# Nanobody variants against a helical site on an Agrobacterium toxin

An isoleucine sits among the largely charged side chains of a helix in the target, a toxin from Agrobacterium. This helix forms most of the site for a nanobody binder.

Target sequence: MRAYRLTPKAQIDLELIWDYTEKSWGVSQAEVYVQSIRKTLEGLADGSVISQSAEHIRKKYRKSLIGSHIIFFKENNNAVEVVRILHHRMDTSRL

Starting nanobody sequence: QVQLQESGGGLVQAGGSLRLSCAASGNISDLPYMGWYRQAPGKEREFVAAILRSGRTIYADSVKGRFTISRDNAKNTVYLQMNSLKPEDTAVYYCASDDDDYWGQGTQVTVSS

The predicted pose of the binder on its target:
């Protein structure tokens, strides 16, 4: 069974998403939204969530949309490595 | 635009400790996060630790339990306390702001066996 892991940059991304959501809409909404991201990550790892190629940005990258964010990741037979979790309007030139 | 200056590097024996400092020219309390990266000769830059505006901290697996990042907003400074140092921690250490495009000149840390 595959697992997911967050790179340190992806972990920072997720913490900043929490902070922004909490400040904007409160703790309950931040809990709901961040949990939806974590469930999507679990689904990417076990294969229940479909992803798309992002190789136009970086070799071997894949992406999946959740809410207002895009999860960028790489994968192999053993794991999904989450590289970034960026707002869908962010500039991706520095991935 | 924040300017960053690292200090506190040096030569230390394995098992020893060092504390790095990152002095900033701008107000660090406005930055979403501050972090430390390191680069050994011939290798790519590696994430070490970050501290978010909220005070939450994040560490690379290779340094968890040995390194502690902290911040003093009154002194406009971020610190990296490095304990139980190993030869593989030898690198130039860089302080960086939230977009990773702004980082200092680095401070050398050398851990001898």
């Amino acid at each position: 069974m595959r697992a997911y892991r967050l790179t340190p940059k992806a972990q920072i991304d997720l913490e900043l998403i929490w902070d922004y959501t909490e400040k904007s809409w409160g703790v309950s909404q931040a809990e709901v939204y961040v949990q939806s991201i974590r469930k999507t990550l679990e689904g990417l790892a076990d294969g229940s969530v479909i992803s798309q190629s992002a190789e136009h940005i970086r070799k071997k990258y894949r992406k999946s949309l959740i809410g207002s964010h895009i999860i960028f990741f790489k994968e192999n037979n053993n794991a999904v490595e989450v590289v970034r979790i960026l707002h869908h309007r962010m500039d991706t030139s520095r991935l | 635009q924040v300017q960053l200056q690292e200090s506190g590097g040096g030569l230390v024996q394995a098992g020893g400790s060092l504390r790095l400092s990152c002095a900033a020219s701008g107000n660090i309390s406005d930055l979403p996060y501050m972090g430390w990266y390191r680069q050994a000769p011939g290798k790519e830059r590696e994430f070490v630790a970050a501290i978010l505006r909220s005070g939450r901290t994040i560490y690379a697996d290779s340094v968890k339990g040995r390194f502690t990042i902290s911040r003093d907003n009154a002194k406009n400074t971020v610190y990296l306390q490095m304990n139980s140092l190993k030869p593989e921690d030898t690198a130039v250490y860089y302080c960086a702001s939230d977009d990773d495009d702004y980082w200092g000149q680095g401070t050398q840390v050398t851990v001898s066996s």

All structures and binding outcomes here are computed predictions, and none comes from an assay. Numbering runs sequentially along each chain, without an antibody scheme.

Initially, binder Tyr33, Ala50 and Ile58 surround that isoleucine, target Ile12, while binder Pro32 and Leu52 meet target Leu16. Binder Arg56, Asp100 and Asp101 pair with target Glu15, Lys9 and Arg94, respectively. Each variant is made from the baseline, the best design so far, and replaces it only if predicted to be better.

## 1. Asp99Asn

Predicted binding strength for Asp99Asn seems level with the baseline. This CDR3 position trades a glancing contact with target Arg94 for one with Arg84. Binder Arg53 gains a salt bridge to target Asp19, perhaps offsetting lost contacts with target Ile12 and Leu16.

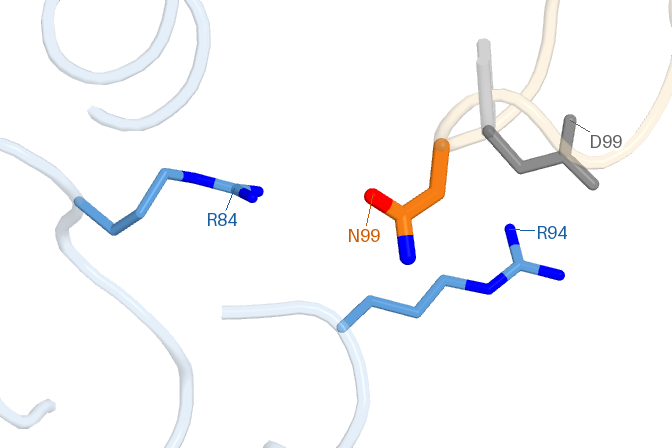
Asp99Asn near target Arg84 and Arg94, with the old side chain gray, the new one orange and target residues blue. The close-ups each come from a single predicted structure, whose polar contacts are dashed; the description keeps to bonds found in a majority of the models.

## 2. Ser54Lys

If the binder acquires Ser54Lys, the complex is expected to be about as stable as before. The CDR2 serine only grazes target Asp19, whereas lysine lies against it and pairs with Glu22. Binder Asp101 loses its salt bridge to target Arg94, which may cancel the gain.

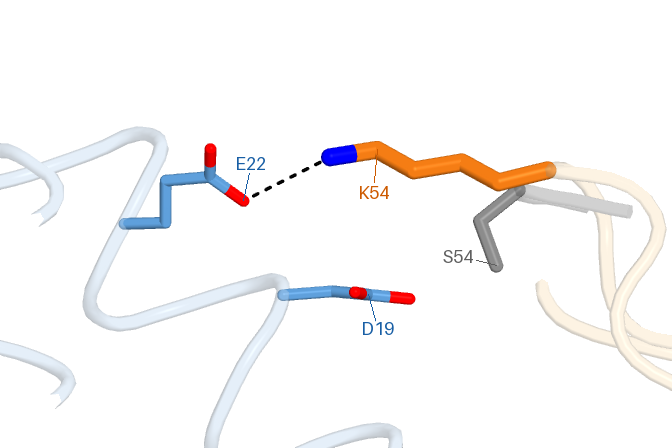
Ser54Lys with target Asp19 and Glu22.

## 3. Pro32Ile + Asp98Asn

For predicted binding, Pro32Ile + Asp98Asn is highly beneficial, and it becomes the baseline. In CDR1, Ile32 keeps proline's contact with target Leu16, which binder Tyr33 now also reaches. Position 98 in CDR3 has no persistent target contact before or after. Better hydrophobic cover of Leu16 and reduced negative charge are both plausible contributors.

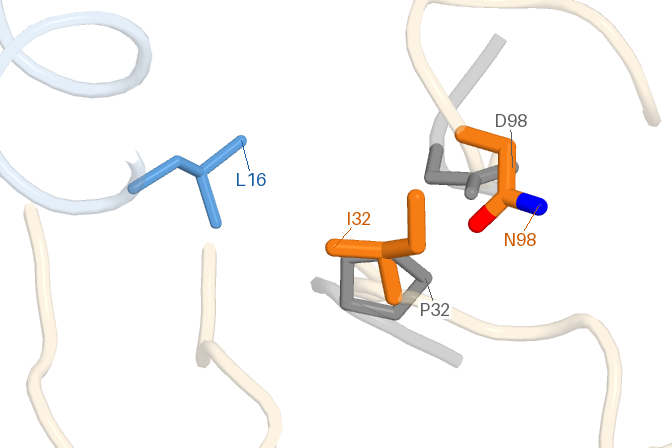
Pro32Ile + Asp98Asn with target Leu16.

## 4. Tyr33Ala + Ser54Lys + Asp99Asn

Introducing Tyr33Ala + Ser54Lys + Asp99Asn is predicted to raise binding, and all three are carried forward. The pose shifts. Tyr33 covers target Ile12 and Leu16, but alanine merely brushes Ile12, and Lys54 loses serine's hydrogen bond to target Asp19.

Position 99 gives up salt bridges to target Lys9 and Arg84 and a backbone hydrogen bond with Arg94. As asparagine, it nestles against Lys9 and Ile12 and hydrogen-bonds to Asp13 and the Lys9 backbone. Binder Ile32, Tyr37 and Glu44 gain contacts with target Asp19, Lys9 and Arg58, respectively, while binder Leu52 leaves Leu16 and Arg56 leaves Trp18 and Asp19. Removing the bulky ring may let CDR3 settle against the helix, although the three effects are not separated here.

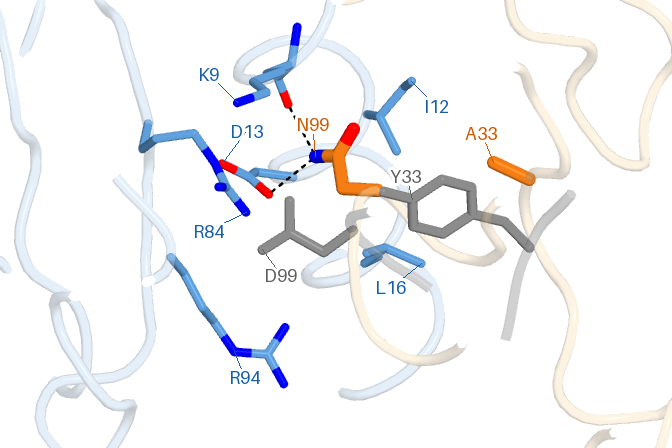
Asp99Asn and Tyr33Ala with target Lys9, Ile12, Asp13, Leu16, Arg84 and Arg94.

## 5. Tyr59Asp

Tyr59Asp appears level with the baseline in modelled binding strength. The CDR2 tyrosine only skims target Pro8 and aspartate makes no lasting contact, so little seems to be at stake.

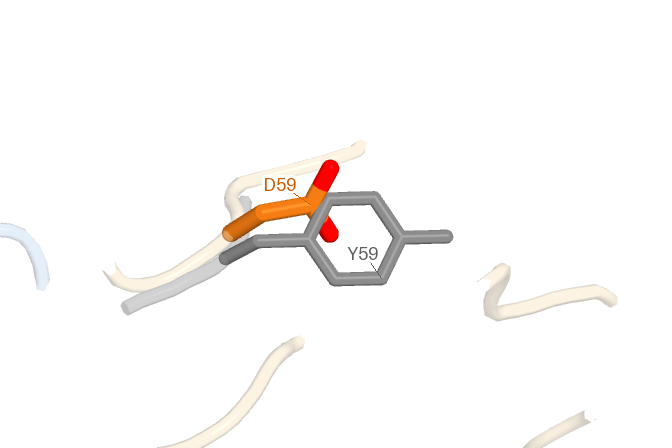
Tyr59Asp, with no target residue near enough to draw.

## 6. Leu52Ser + Asp101Ser

With Leu52Ser + Asp101Ser, the complex is predicted to be far less stable. In the baseline, CDR2 Leu52 rests against target Glu15 and CDR3 Asp101 pairs with target Arg94. Serine offers neither the bulk nor the charge, but the variant cannot be placed reliably, leaving the cause uncertain.

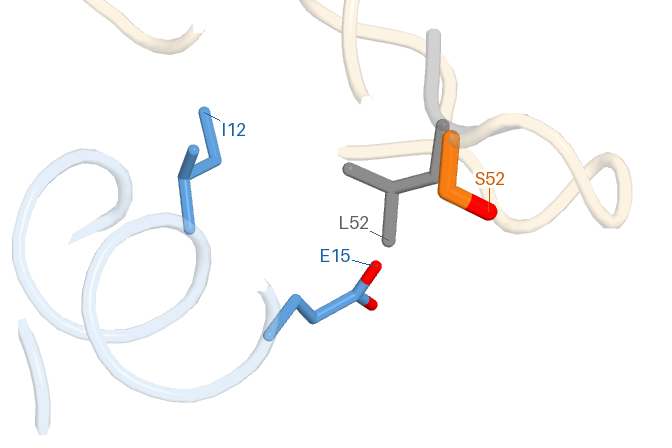
Leu52Ser with target Ile12 and Glu15.

## 7. Asn99Asp

For computed binding, Asn99Asp is very harmful, and no dependable pose emerges. Asparagine's amide can donate hydrogen bonds to target Asp13 and the Lys9 backbone, whereas aspartate cannot and would face Asp13's like charge. Since the two residues are interchangeable in variant 1, the preference probably belongs to the shifted pose.

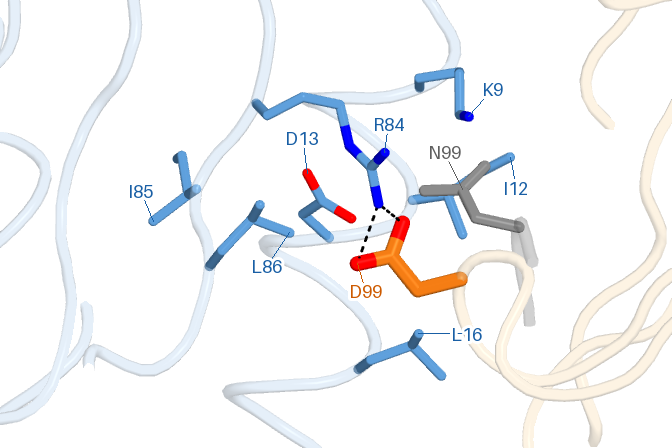
Asn99Asp with target residues including Lys9, Ile12 and Asp13.

## 8. Asn99Tyr + Asp100Gln

Introducing Asn99Tyr + Asp100Gln is expected to lower binding sharply. The binder's placement becomes uncertain. Tyrosine may be too large for the space Asn99 occupies, and neutral glutamine cannot reproduce the salt bridges from Asp100 to target Arg84 and Arg94.

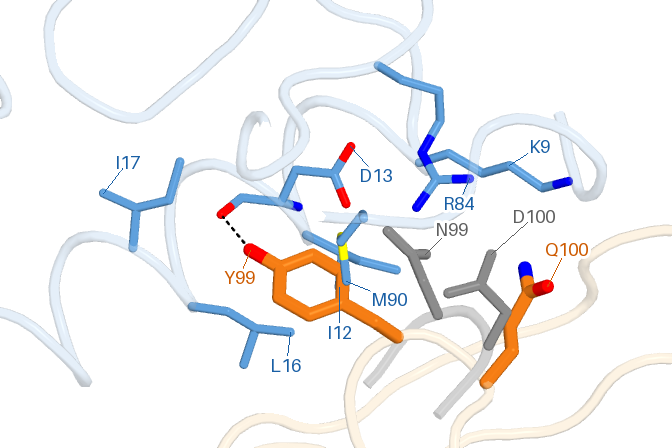
Asn99Tyr + Asp100Gln with target residues including Lys9, Asp13 and Arg84.

## 9. Asn98Asp

Predicted binding strength for Asn98Asp falls far below the baseline. Both side chains lie against target Leu16, but neighboring binder Asp100 leaves target Arg94 and gains a salt bridge to Lys9. A charge beside leucine may be costly and may disturb CDR3. This reversion supports Asn98 on its own, at least in the current background.

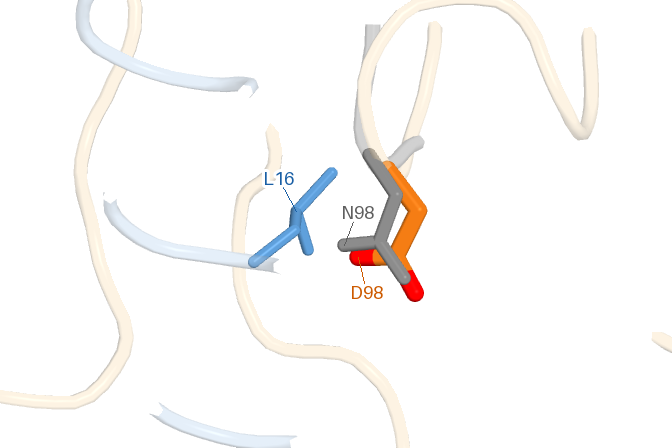
Asn98Asp with target Leu16.

## 10. Ile32Val + Asp100Trp + Asp101Ile

If the binder acquires Ile32Val + Asp100Trp + Asp101Ile, the modelled complex is much less stable. Valine shortens the side chain meeting target Leu16 and Asp19, and hydrophobic residues replace the acids that engage target Arg84 and Arg94. Lost charge pairing is a plausible cause, but no trustworthy pose is available to check it.

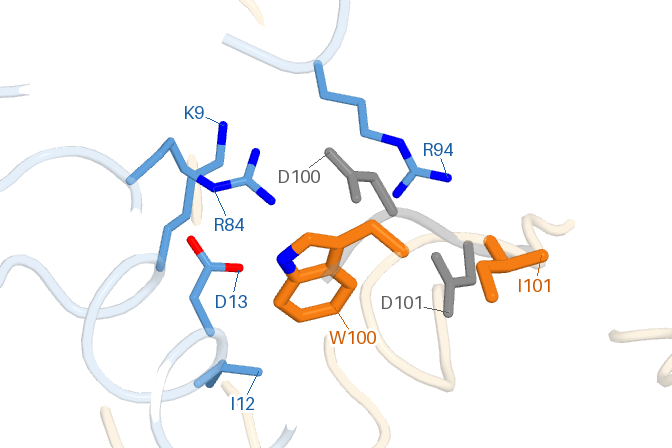
Asp100Trp and Asp101Ile, laid onto the earlier design's pose, with target residues including Arg84 and Arg94.

## 11. Ile32Lys + Leu52His

For predicted binding, Ile32Lys + Leu52His is strongly detrimental. Lys32 still meets target Leu16 and Asp19, and His52 keeps the contact with Glu15 while adding a hydrogen bond to Asp19. Binder Arg56 loses its hydrogen bond to target Gln11. These modest changes hardly explain the drop, though burying polar groups in place of hydrocarbon may be unfavorable.

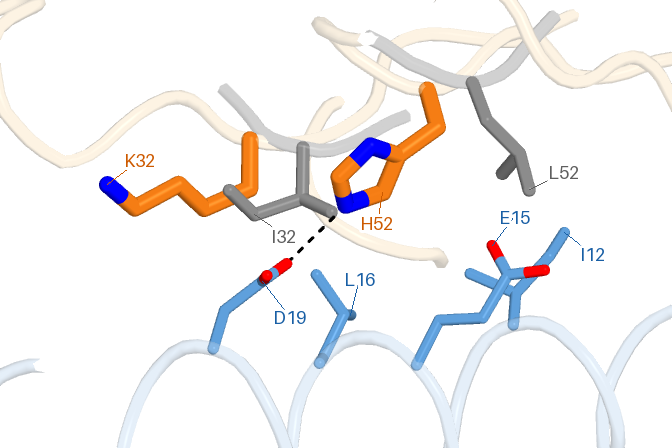
Ile32Lys + Leu52His with target Ile12, Glu15, Leu16 and Asp19.

## 12. Arg56Ala + Asp101Ser

Introducing Arg56Ala + Asp101Ser is predicted to leave binding essentially intact. CDR2 loses arginine's hydrogen bond to target Gln11 and salt bridge to Glu15, and Ser101 only brushes target Arg94. These polar links seem dispensable, perhaps because water competes for them. By inference, Leu52Ser is the likelier liability in variant 6.

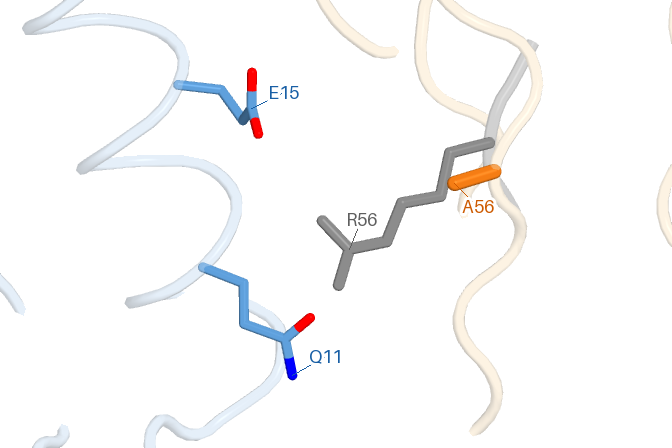
Arg56Ala with target Gln11 and Glu15.

## 13. Tyr59Phe

Computed binding strength for Tyr59Phe seems level with the baseline. Either ring just grazes target Pro8. Together with Tyr59Asp, this suggests a permissive position at the edge of the interface.

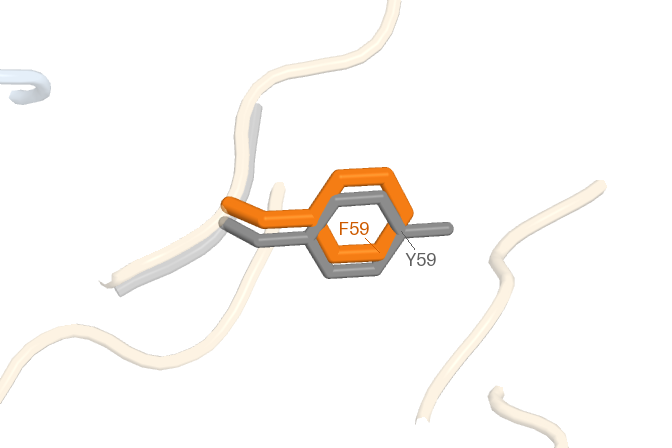
Tyr59Phe, with no target residue within drawing range.

## 14. Ile58Gln

With Ile58Gln, the complex is expected to be far less stable, and its arrangement is unresolved. This CDR2 isoleucine fits against target Pro8, Gln11 and Ile12. A flexible, polar glutamine is probably a poor match for that largely nonpolar patch.

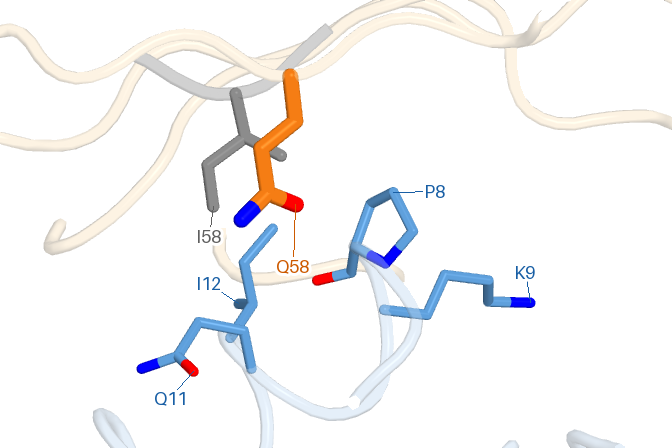
Ile58Gln with target Pro8, Lys9, Gln11 and Ile12.

## 15. Asn99Leu + Asp100Val

For modelled binding, Asn99Leu + Asp100Val is very harmful. No reliable pose is found. Leucine is close to asparagine in size but cannot hydrogen-bond to target Asp13, and valine cannot pair with target Arg84 or Arg94. Either loss could account for the result.

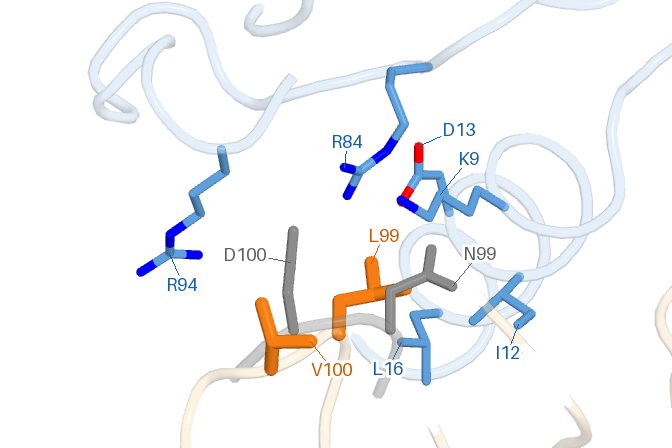
Asn99Leu + Asp100Val with target residues including Asp13, Arg84 and Arg94.

## 16. Leu31Ile

Introducing Leu31Ile is predicted to raise binding, and it joins the baseline. Neither residue makes steady contact with the target, but binder Ala33 now sits more firmly against target Ile12. The effect is presumably indirect, perhaps through the shape of CDR1.

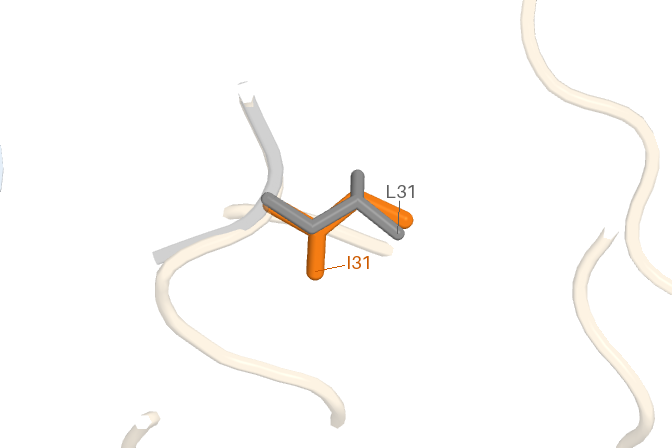
Leu31Ile, with no target residue close enough to show.

## 17. Ile32Met + Asn99Arg

Predicted binding strength for Ile32Met + Asn99Arg is far below the baseline, with no settled pose. Methionine replaces the branched side chain at target Leu16 with a more flexible one. Arginine could in principle pair with target Asp13, but may be too long for asparagine's niche beside Lys9 and Ile12.

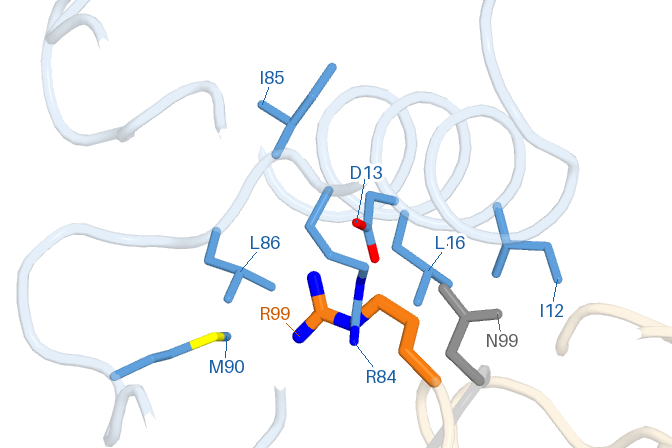
Asn99Arg with target residues including Ile12, Asp13 and Arg84.

## 18. Ala33Gly + Arg56Gln + Asn99Ser

If the binder acquires Ala33Gly + Arg56Gln + Asn99Ser, the computed complex is much less stable. Its geometry is uncertain. Glycine removes the methyl group facing target Ile12, glutamine removes the charge facing Glu15, and serine may be too short to reach both Asp13 and the Lys9 backbone. Given variant 12, positions 33 and 99 are the likelier causes.

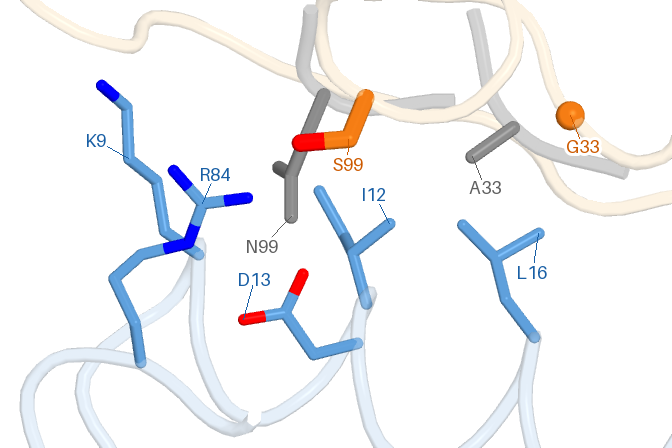
Asn99Ser and Ala33Gly with target residues including Lys9, Ile12 and Asp13.

## The final design and what the target favors

The best design is variant 16, which carries Leu31Ile + Pro32Ile + Tyr33Ala + Ser54Lys + Asp98Asn + Asp99Asn. Its predicted binding is far better than that of the starting nanobody, and its interface is modelled with moderate confidence.

Final sequence: QVQLQESGGGLVQAGGSLRLSCAASGNISDIIAMGWYRQAPGKEREFVAAILRKGRTIYADSVKGRFTISRDNAKNTVYLQMNSLKPEDTAVYYCASNNDDYWGQGTQVTVSS

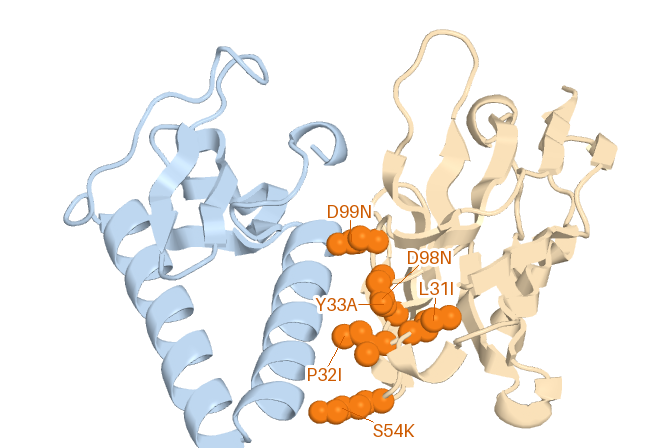
The final complex, with the target pale blue, the binder pale orange and side chains that differ from the start as orange spheres.

The predictions favor aliphatic cover along the target helix: binder Ile58 at Pro8 and Ile12, Ile32 at Leu16, Leu52 at Glu15, and a small Ala33 at Ile12. Of these, only Ile58 is tested alone. Behind the interface, Ile31 is preferred to leucine.

In CDR3, the predictions favor neutral amides, with Asn98 beside target Leu16 and Asn99 hydrogen-bonding to target Asp13 and the Lys9 backbone. An acidic Asp100 facing target Arg84 and Arg94 also looks worth keeping, although it is only changed alongside other residues. Binder positions 56, 59 and 101 appear tolerant, and Lys54 has no demonstrated benefit of its own. In this pose, the changes to avoid are acids at 98 or 99, other replacements for Asn99, and polar side chains in place of the aliphatic contacts.